# Side-chain substitutions in a minibinder for a PTS system IIB component

The target is a PTS system IIB component (L-Asc family) from Frigoribacterium.

Target sequence: MKIITVCGMGIGTSVLLKMNAEKALRALDIDADVEAADIGTARGAARTAELVLTSEDLVEELGQVPAKVVVIDNFTNVAEIQQKIQDSIA

Starting binder: SREDIVDVLLERLREFFDEVREAAERNPEYRNPAEMFENAKEFIEQVAGDLGLDDFTLDFDEDEIREIQQLDPEEIQKLFERAIRKALRQ

Predicted structure:
Amino acid sequence: MKIITVCGMGIGTSVLLKMNAEKALRALDIDADVEAADIGTARGAARTAELVLTSEDLVEELGQVPAKVVVIDNFTNVAEIQQKIQDSIA
Amino acid sequence: SREDIVDVLLERLREFFDEVREAAERNPEYRNPAEMFENAKEFIEQVAGDLGLDDFTLDFDEDEIREIQQLDPEEIQKLFERAIRKALRQ
């Protein structure tokens, strides 16, 4: 399973989201590869991904992708990320 | 023990900055040192809270952060290493 994290604010925010997504996946006992991408490369990376985790403000810029797009409101909230991943694959 | 906590925080910090360095190599113009600093601070304080240190905060001298925009990820990581050791020194 491949998941892309996309954030437009900067590398630090993207890494924070990636590491919290990995923590959420461990709590769910899901084996997945998480790749952080900037908005300029996200559409290409999403071609082989099942999920894209992003912020609401980037959904329009990301555009149409074959992956399921999941909006995360608070990147530091591991429980939110965990619940939204769970819901997306249910 | 306090030494175990320091070791965990330093290892988690290293993991964060390893990801930052990898992402920066792919997207050099995505760099924002102040943003990296703020997200690393939030990440480490989150990890400390997970270890039971609920009110843990990192303190930095104004001199250390005044030139933050001129620092590369390794220099920022070293700032955090010193701050972690200082905060947990007894």
């Amino acid at each position: 399973m491949k998941i892309i994290t996309v954030c437009g604010m900067g590398i630090g925010t993207s890494v924070l989201l990636k590491m919290n997504a990995e923590k959420a996946l461990r709590a769910l006992d899901i084996d997945a590869d998480v790749e952080a991408a900037d908005i300029g490369t996200a559409r290409g990376a999403a071609r082989t991904a099942e999920l894209v985790l992003t912020s609401e403000d980037l959904v329009e810029e990301l555009g149409q992708v074959p992956a399921k797009v999941v909006v995360i409101d608070n990147f530091t909230n591991v429980a939110e990320i965990q619940q939204k991943i769970q819901d997306s694959i249910a | 023990s306090r030494e175990d906590i320091v070791d965990v925080l330093l290892e988690r910090l290293r993991e964060f900055f390893d990801e930052v360095r990898e992402a920066a190599e792919r997207n050099p113009e995505y760099r924002n040192p102040a943003e990296m600093f703020e997200n690393a601070k939030e990440f480490i304080e989150q990890v400390a809270g997970d270890l039971g240190l609920d009110d843990f905060t990192l303190d930095f001298d104004e001199d250390e952060i005044r030139e933050i925009q001129q620092l590369d990820p390794e220099e920022i990581q070293k700032l955090f290493e010193r701050a972690i050791r200082k905060a947990l020194r007894q």

All structures and binding outcomes here are computed rather than measured.

## Phe43Gln

Q: What happens when glutamine replaces a phenylalanine in the binder's second helix?

A: Predicted affinity decreases sharply. Phe43 rests against the target's Leu16 and Met19, and without it the model cannot place the binder reliably. A polar amide probably covers that hydrophobic patch poorly.

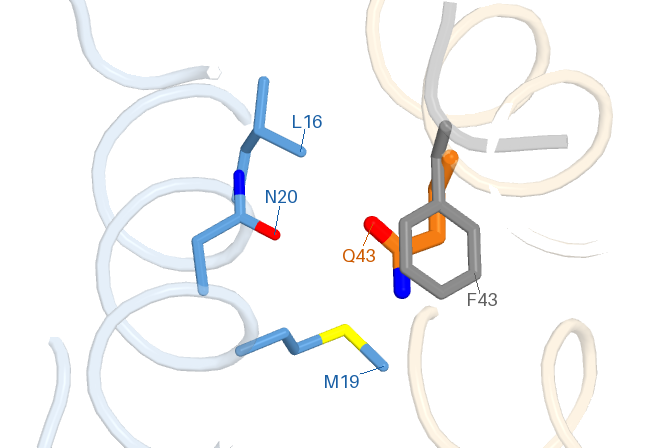
Phe43Gln beside the target's Leu16, Met19 and Asn20, with the old side chain gray, the new one orange and target residues blue. The close-ups each come from a single predicted structure, whose polar contacts are dashed; some don't hold up in repeat predictions, and the text doesn't count them.

## Asp50Ile

Q: Farther along that helix, how does Asp50Ile fare?

A: The variant is far less likely to bind, by the model. Isoleucine cannot reproduce the aspartate's salt bridge to target Lys23, and no dependable docking emerges.

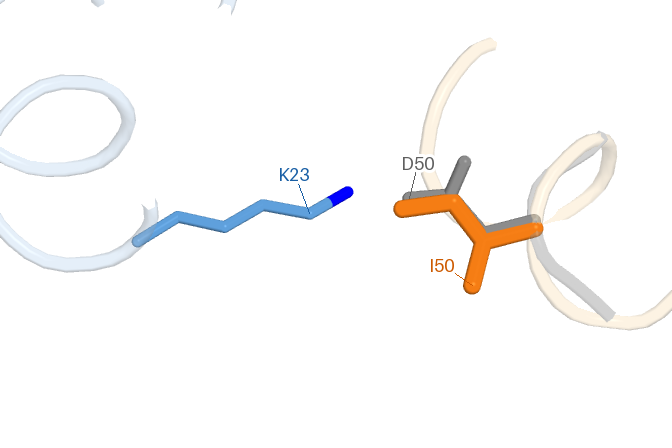
Asp50Ile superimposed on the earlier pose, near target Lys23.

## Val20Tyr and Glu42Ala

Q: What comes of enlarging a residue in helix 1 and trimming one in helix 2?

A: Predicted affinity hardly moves, and the incumbent, the best design so far, stays. Tyr20 keeps valine's contact with target Ile11 and trades Val15 for Gly12, while Ala42 nearly loses target Thr76. Binder Glu19 and Arg26 also shed contacts, so gains and losses may cancel.

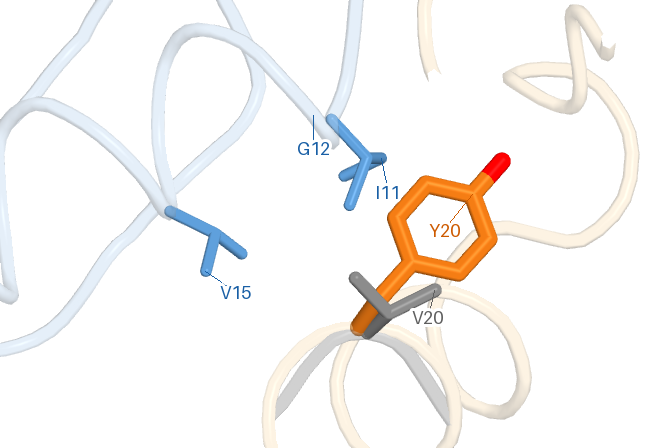
Val20Tyr with the target's Ile11, Gly12 and Val15.

## Glu15Asp and Glu35Tyr

Q: What if one glutamate is shortened and another becomes aromatic?

A: The pair is predicted to weaken binding greatly. Glu15 only grazes target Met19, whereas Glu35 hydrogen-bonds to the target's Gly12 backbone and Thr13. The binding mode becomes uncertain, plausibly through loss of that carboxylate, though neither substitution is tested alone.

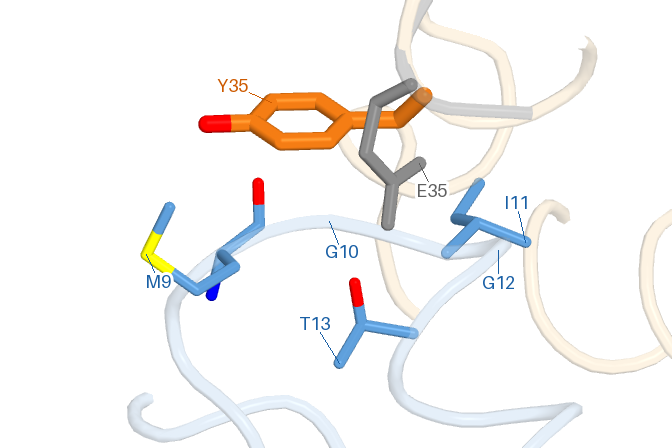
Glu35Tyr overlaid on the earlier pose, beside target Met9 through Thr13.

## Tyr30Arg

Q: How does arginine do in the loop joining the binder's first two helices?

A: Predicted affinity increases, making this the new incumbent. Tyr30 lies against target Ile11 and Asp38. Arginine keeps the Ile11 contact, forms a salt bridge with Asp38 and hydrogen-bonds to the target's Met9 backbone. These additions apparently outweigh a backbone hydrogen bond lost by binder Arg26.

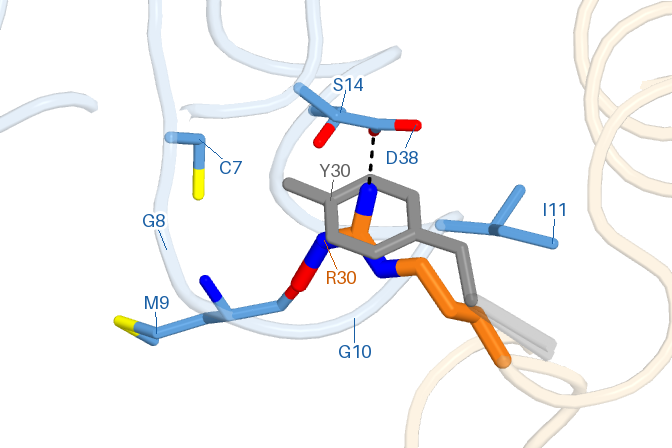
Tyr30Arg among target residues including Met9, Ile11, Ser14 and Asp38.

## Arg30Trp

Q: And tryptophan at the same position?

A: By the model, this variant is less likely to bind. Like tyrosine, tryptophan touches target Ile11 and Asp38 without the salt bridge or the Met9 hydrogen bond. The site seems to reward arginine's polar tip over aromatic bulk.

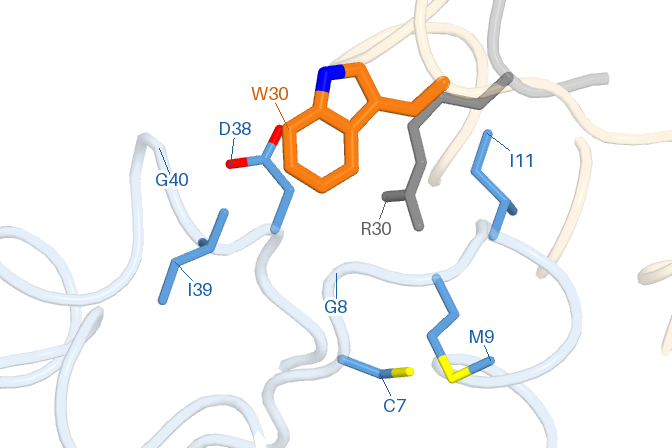
Arg30Trp near the target's Met9, Ile11 and Asp38.

## Phe16Val and Asn27Asp

Q: What follows from a smaller residue in helix 1 and an acid in the loop?

A: Predicted affinity falls steeply, with no trustworthy complex. Valine may be too short to replace Phe16 against target Val15 and Met19. Asp27 also puts a negative charge where asparagine hydrogen-bonds to target Asp38, so either substitution could be responsible.

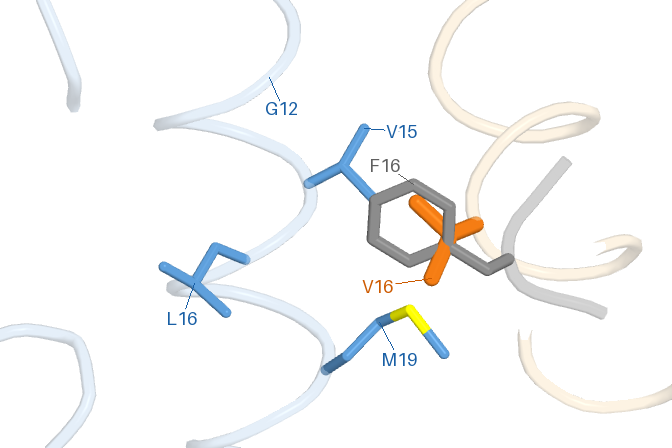
Phe16Val facing the target's Gly12, Val15, Leu16 and Met19.

## Ala23Gly and Glu35Met

Q: How do glycine in helix 1 and methionine in helix 2 fare together?

A: They are predicted to weaken binding substantially. Gly23 gives up alanine's contact with target Ile11. Met35 reaches Ile11 but cannot make glutamate's hydrogen bonds to target Gly12 and Thr13. The binder shifts, suggesting that those bonds help position it.

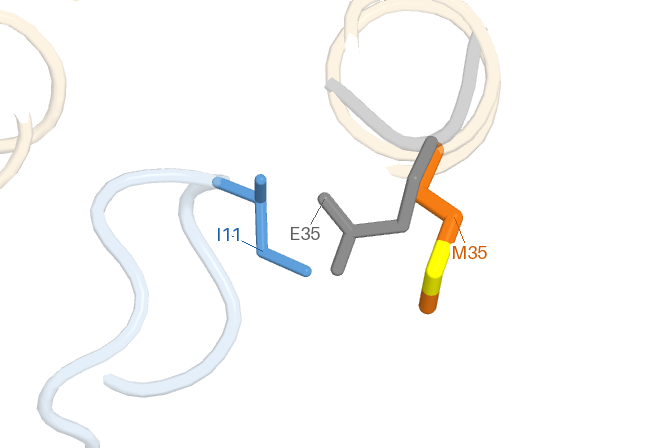
Glu35Met near target Ile11, with the old binder superimposed on the new pose.

## Arg12Trp, Glu19Arg, Glu35Arg and Asn39Ser

Q: What does this set, with its charge reversals, do?

A: Binding becomes much less likely, by the model, which settles on no reliable arrangement. Arg19 replaces the salt-bridge partner of target Lys18 with a like charge, and Arg35 removes the carboxylate at target Gly12 and Thr13. Both are plausible causes, inseparable from the other substitutions.

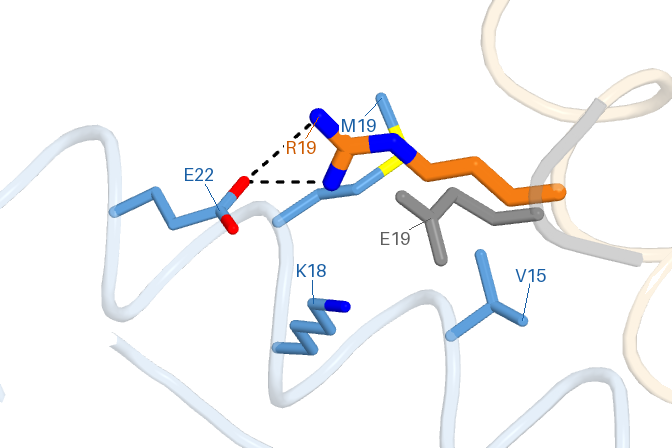
Glu19Arg with the target's Val15, Lys18, Met19 and Glu22.

## Arg12Ser, Phe16Val, Glu35Asp and Glu42Asp

Q: What if all these side chains are shortened at once?

A: Predicted affinity decreases heavily, and the docking is unresolved. Both acids keep their charge, but the binder again loses the Phe16 ring from target Val15 and Met19. That makes Phe16Val a suspect without isolating it.

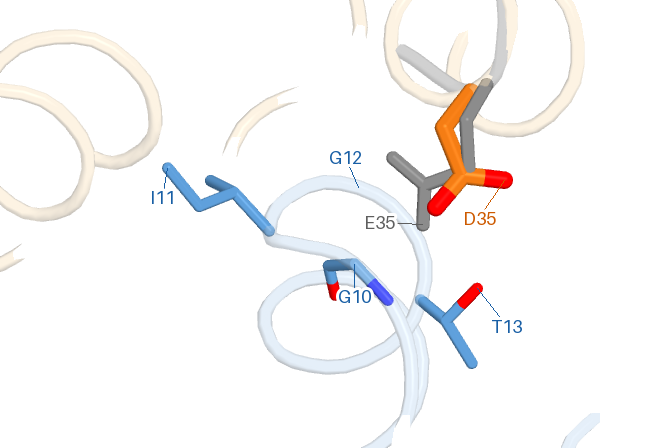
Glu35Asp placed on the earlier pose, beside target Gly10 through Thr13.

## Glu15Ile, Phe16Tyr, Glu19Leu and Glu42Ser

Q: How does the binder respond to losing these glutamates and adding a hydroxyl to Phe16?

A: The model predicts far weaker binding and gives no credible placement. Leu19 cannot pair with target Lys18, and the Tyr16 hydroxyl may sit poorly near target Val15 and Met19. Individual contributions remain unknown.

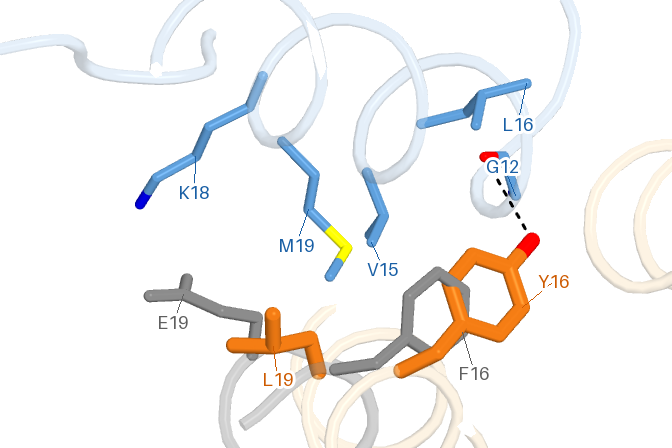
Phe16Tyr and Glu19Leu near the target's Val15, Leu16, Lys18 and Met19.

## Asp50Asn

Q: What does exchanging an acid for its amide do in helix 2?

A: Predicted affinity drops a long way. Asn50 is about the size of aspartate, yet only brushes target Lys23, and the salt bridge is gone. Together with Asp50Ile, this points to the negative charge as what matters.

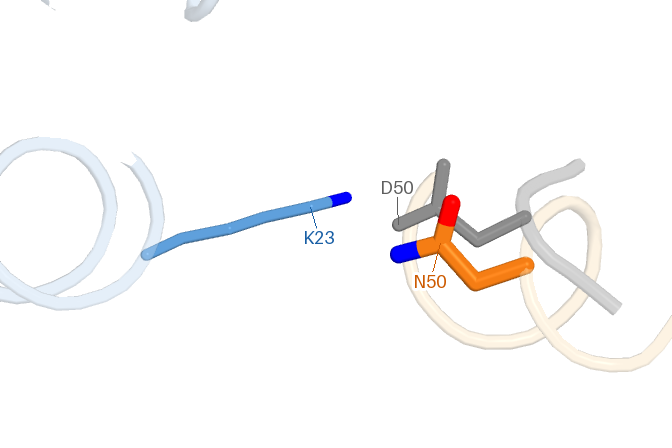
Asp50Asn opposite target Lys23.

## Glu19Gln, Ala23Glu, Glu35Asp and Asn39Ala

Q: What results from these substitutions across the first two helices?

A: They are predicted to strengthen binding, and all are carried forward. Asp35 retains glutamate's hydrogen bonds and adds the backbone of target Ile11. A short carboxylate may suit this spot, where backbone NH groups typically lie exposed at the start of a helix.

Gln19 hydrogen-bonds to target Lys18 in place of the salt bridge, Glu23 maintains contact with target Ile11, and Ala39 stays against target Gly12 while releasing Thr13. Binder Asn27 and Arg30 lose their polar links to target Asp38. The gain belongs to the whole set, but it shows that Asp35 can be accommodated.

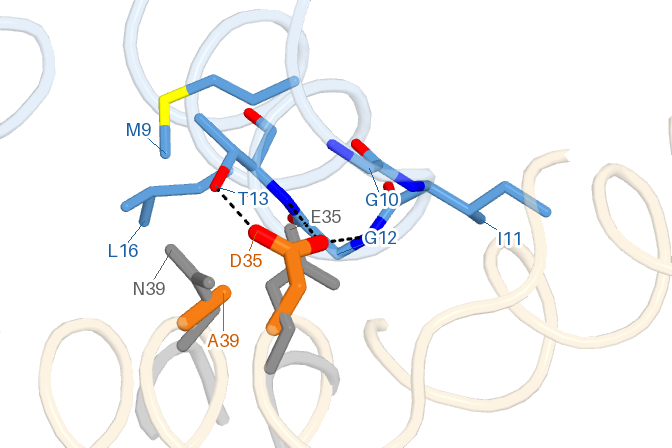
Glu35Asp and Asn39Ala beside target Met9 through Thr13 and Leu16.

## Met36Asn and Val47Asn

Q: What happens when asparagine replaces these hydrophobic residues in helix 2?

A: This variant is more likely to bind, by the model, and becomes the incumbent. Met36 only skims target Gly12, whereas Asn36 hydrogen-bonds to its backbone. Binder Arg30 gains a hydrogen bond to target Ser14, and Asp35 gains one to the target's Gly10 backbone. Position 47 has no persistent target contact before or after, so Asn36 is the likelier contributor, though this is untested.

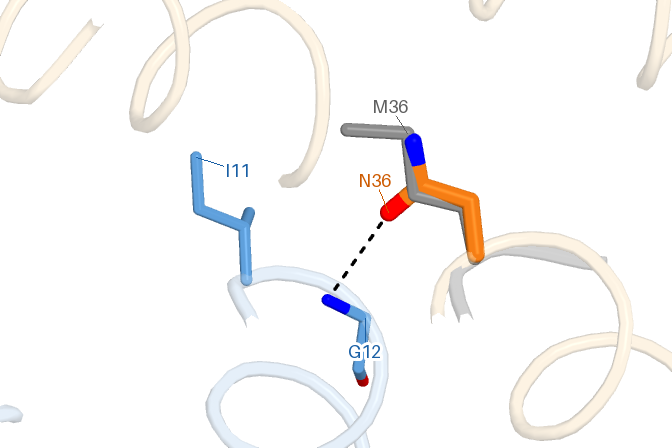
Met36Asn next to the target's Ile11 and Gly12.

## Glu62Arg and Ala83Gly

Q: What about substitutions in the binder's third and fourth helices?

A: Predicted affinity is essentially unchanged, and neither is kept. These positions make no lasting contact with the target, which probably explains the indifference.

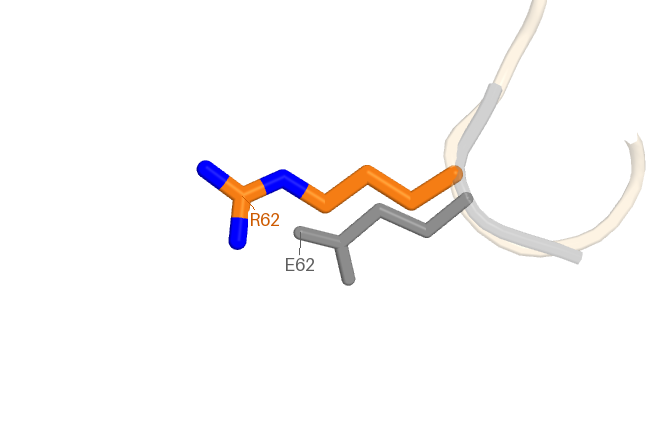
Glu62Arg, with no target residue close enough to draw.

## Ala24Val and Gln46Lys

Q: How do valine in helix 1 and lysine in helix 2 compare with the incumbent?

A: Predicted affinity decreases. Val24 sits more closely against target Ile11, but binder Val20 loses that contact. Lys46 still touches target Thr76 while dropping glutamine's hydrogen bond to target Asn20. Either loss could contribute.

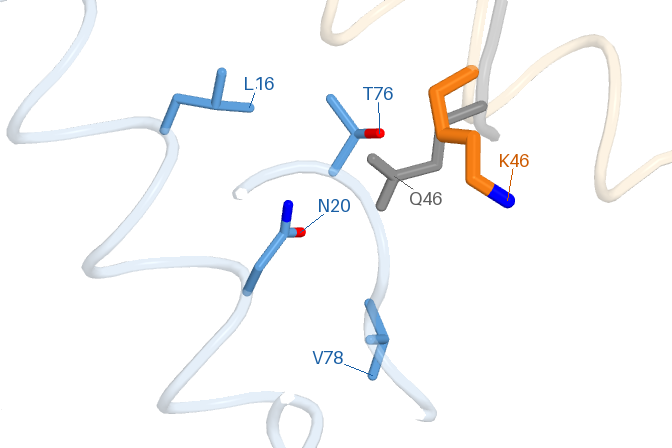
Gln46Lys among the target's Leu16, Asn20, Thr76 and Val78.

## Glu15Lys, Ala24Phe, Ala39Phe and Asp50Thr

Q: What does a set that introduces aromatic rings in both of the first two helices do?

A: It is predicted to weaken binding severely. Phe24 meets target Ile11, Phe39 spreads over target Gly12, Thr13 and Leu16, and Lys15 remains peripheral. However, Thr50 loses the salt bridge to target Lys23, echoing the earlier substitutions there. Binder Phe16 and Asp35 also lose contacts, so the rings may share the blame.

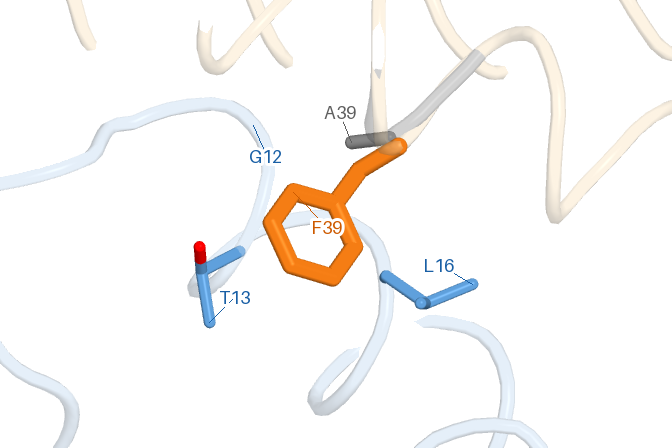
Ala39Phe against the target's Gly12, Thr13 and Leu16.

## Asn27Ala

Q: What if this loop asparagine is cut back to alanine?

A: The variant is about as likely to bind, by the model, and the incumbent stands. Asn27 by now only grazes target Ile11 and Asp38. Binder Arg30 loses its hydrogen bond to target Ser14, apparently at little cost.

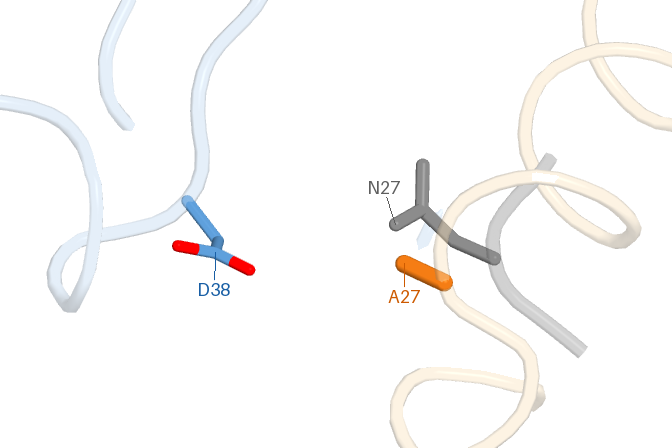
Asn27Ala near target Asp38.

## Asn27Ala and Glu74Asp

Q: And the same alanine with a shorter acid in helix 4?

A: Predicted affinity again holds level, and neither substitution is adopted. Ala27 skims target Ile11, and position 74 has no regular target contact with either acid.

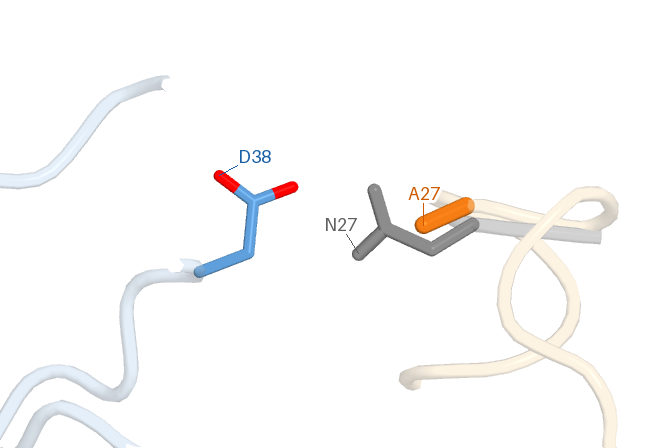
Asn27Ala in the paired variant, near target Asp38.

## What this target wants from a binder

The best design carries Glu19Gln, Ala23Glu, Tyr30Arg, Glu35Asp, Met36Asn, Asn39Ala and Val47Asn. Its modelled interface is confident, and its predicted affinity is far above that of the start.

Final binder: SREDIVDVLLERLREFFDQVREEAERNPERRNPADNFEAAKEFIEQNAGDLGLDDFTLDFDEDEIREIQQLDPEEIQKLFERAIRKALRQ

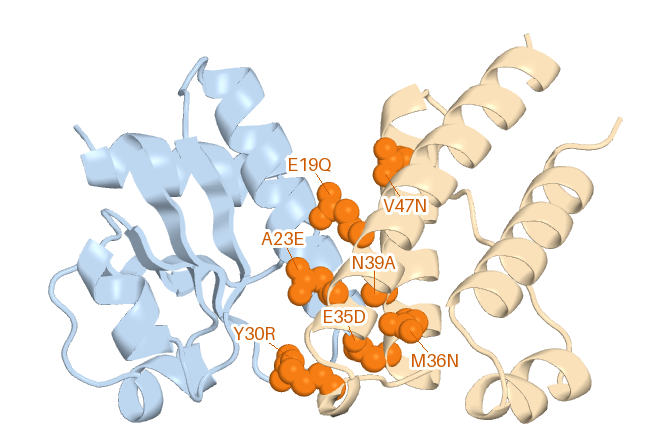
The final complex, with the target pale blue, the binder pale orange and side chains that differ from the start as orange spheres.

The predictions favor polar groups around the target's Met9 to Ser14 stretch: a carboxylate at binder position 35, an amide at 36 and arginine at 30, all hydrogen-bonding to target backbone. Beside them, they favor hydrophobic cover, with binder Phe16 and Phe43 over target Val15, Leu16 and Met19, and binder Val20 against target Ile11. Binder Asp50 supplies a negative charge for target Lys23, and Gln46 an amide for target Asn20.

Single substitutions argue against neutralizing Asp50, making Phe43 polar or putting an aromatic at 30. Combined substitutions suggest, less firmly, avoiding changes to Phe16, loss of the acid at 35 and lysine at 46. Added bulk does not make up for lost polar contacts in these predictions, and the substitutions tried in helices 3 and 4 make little difference.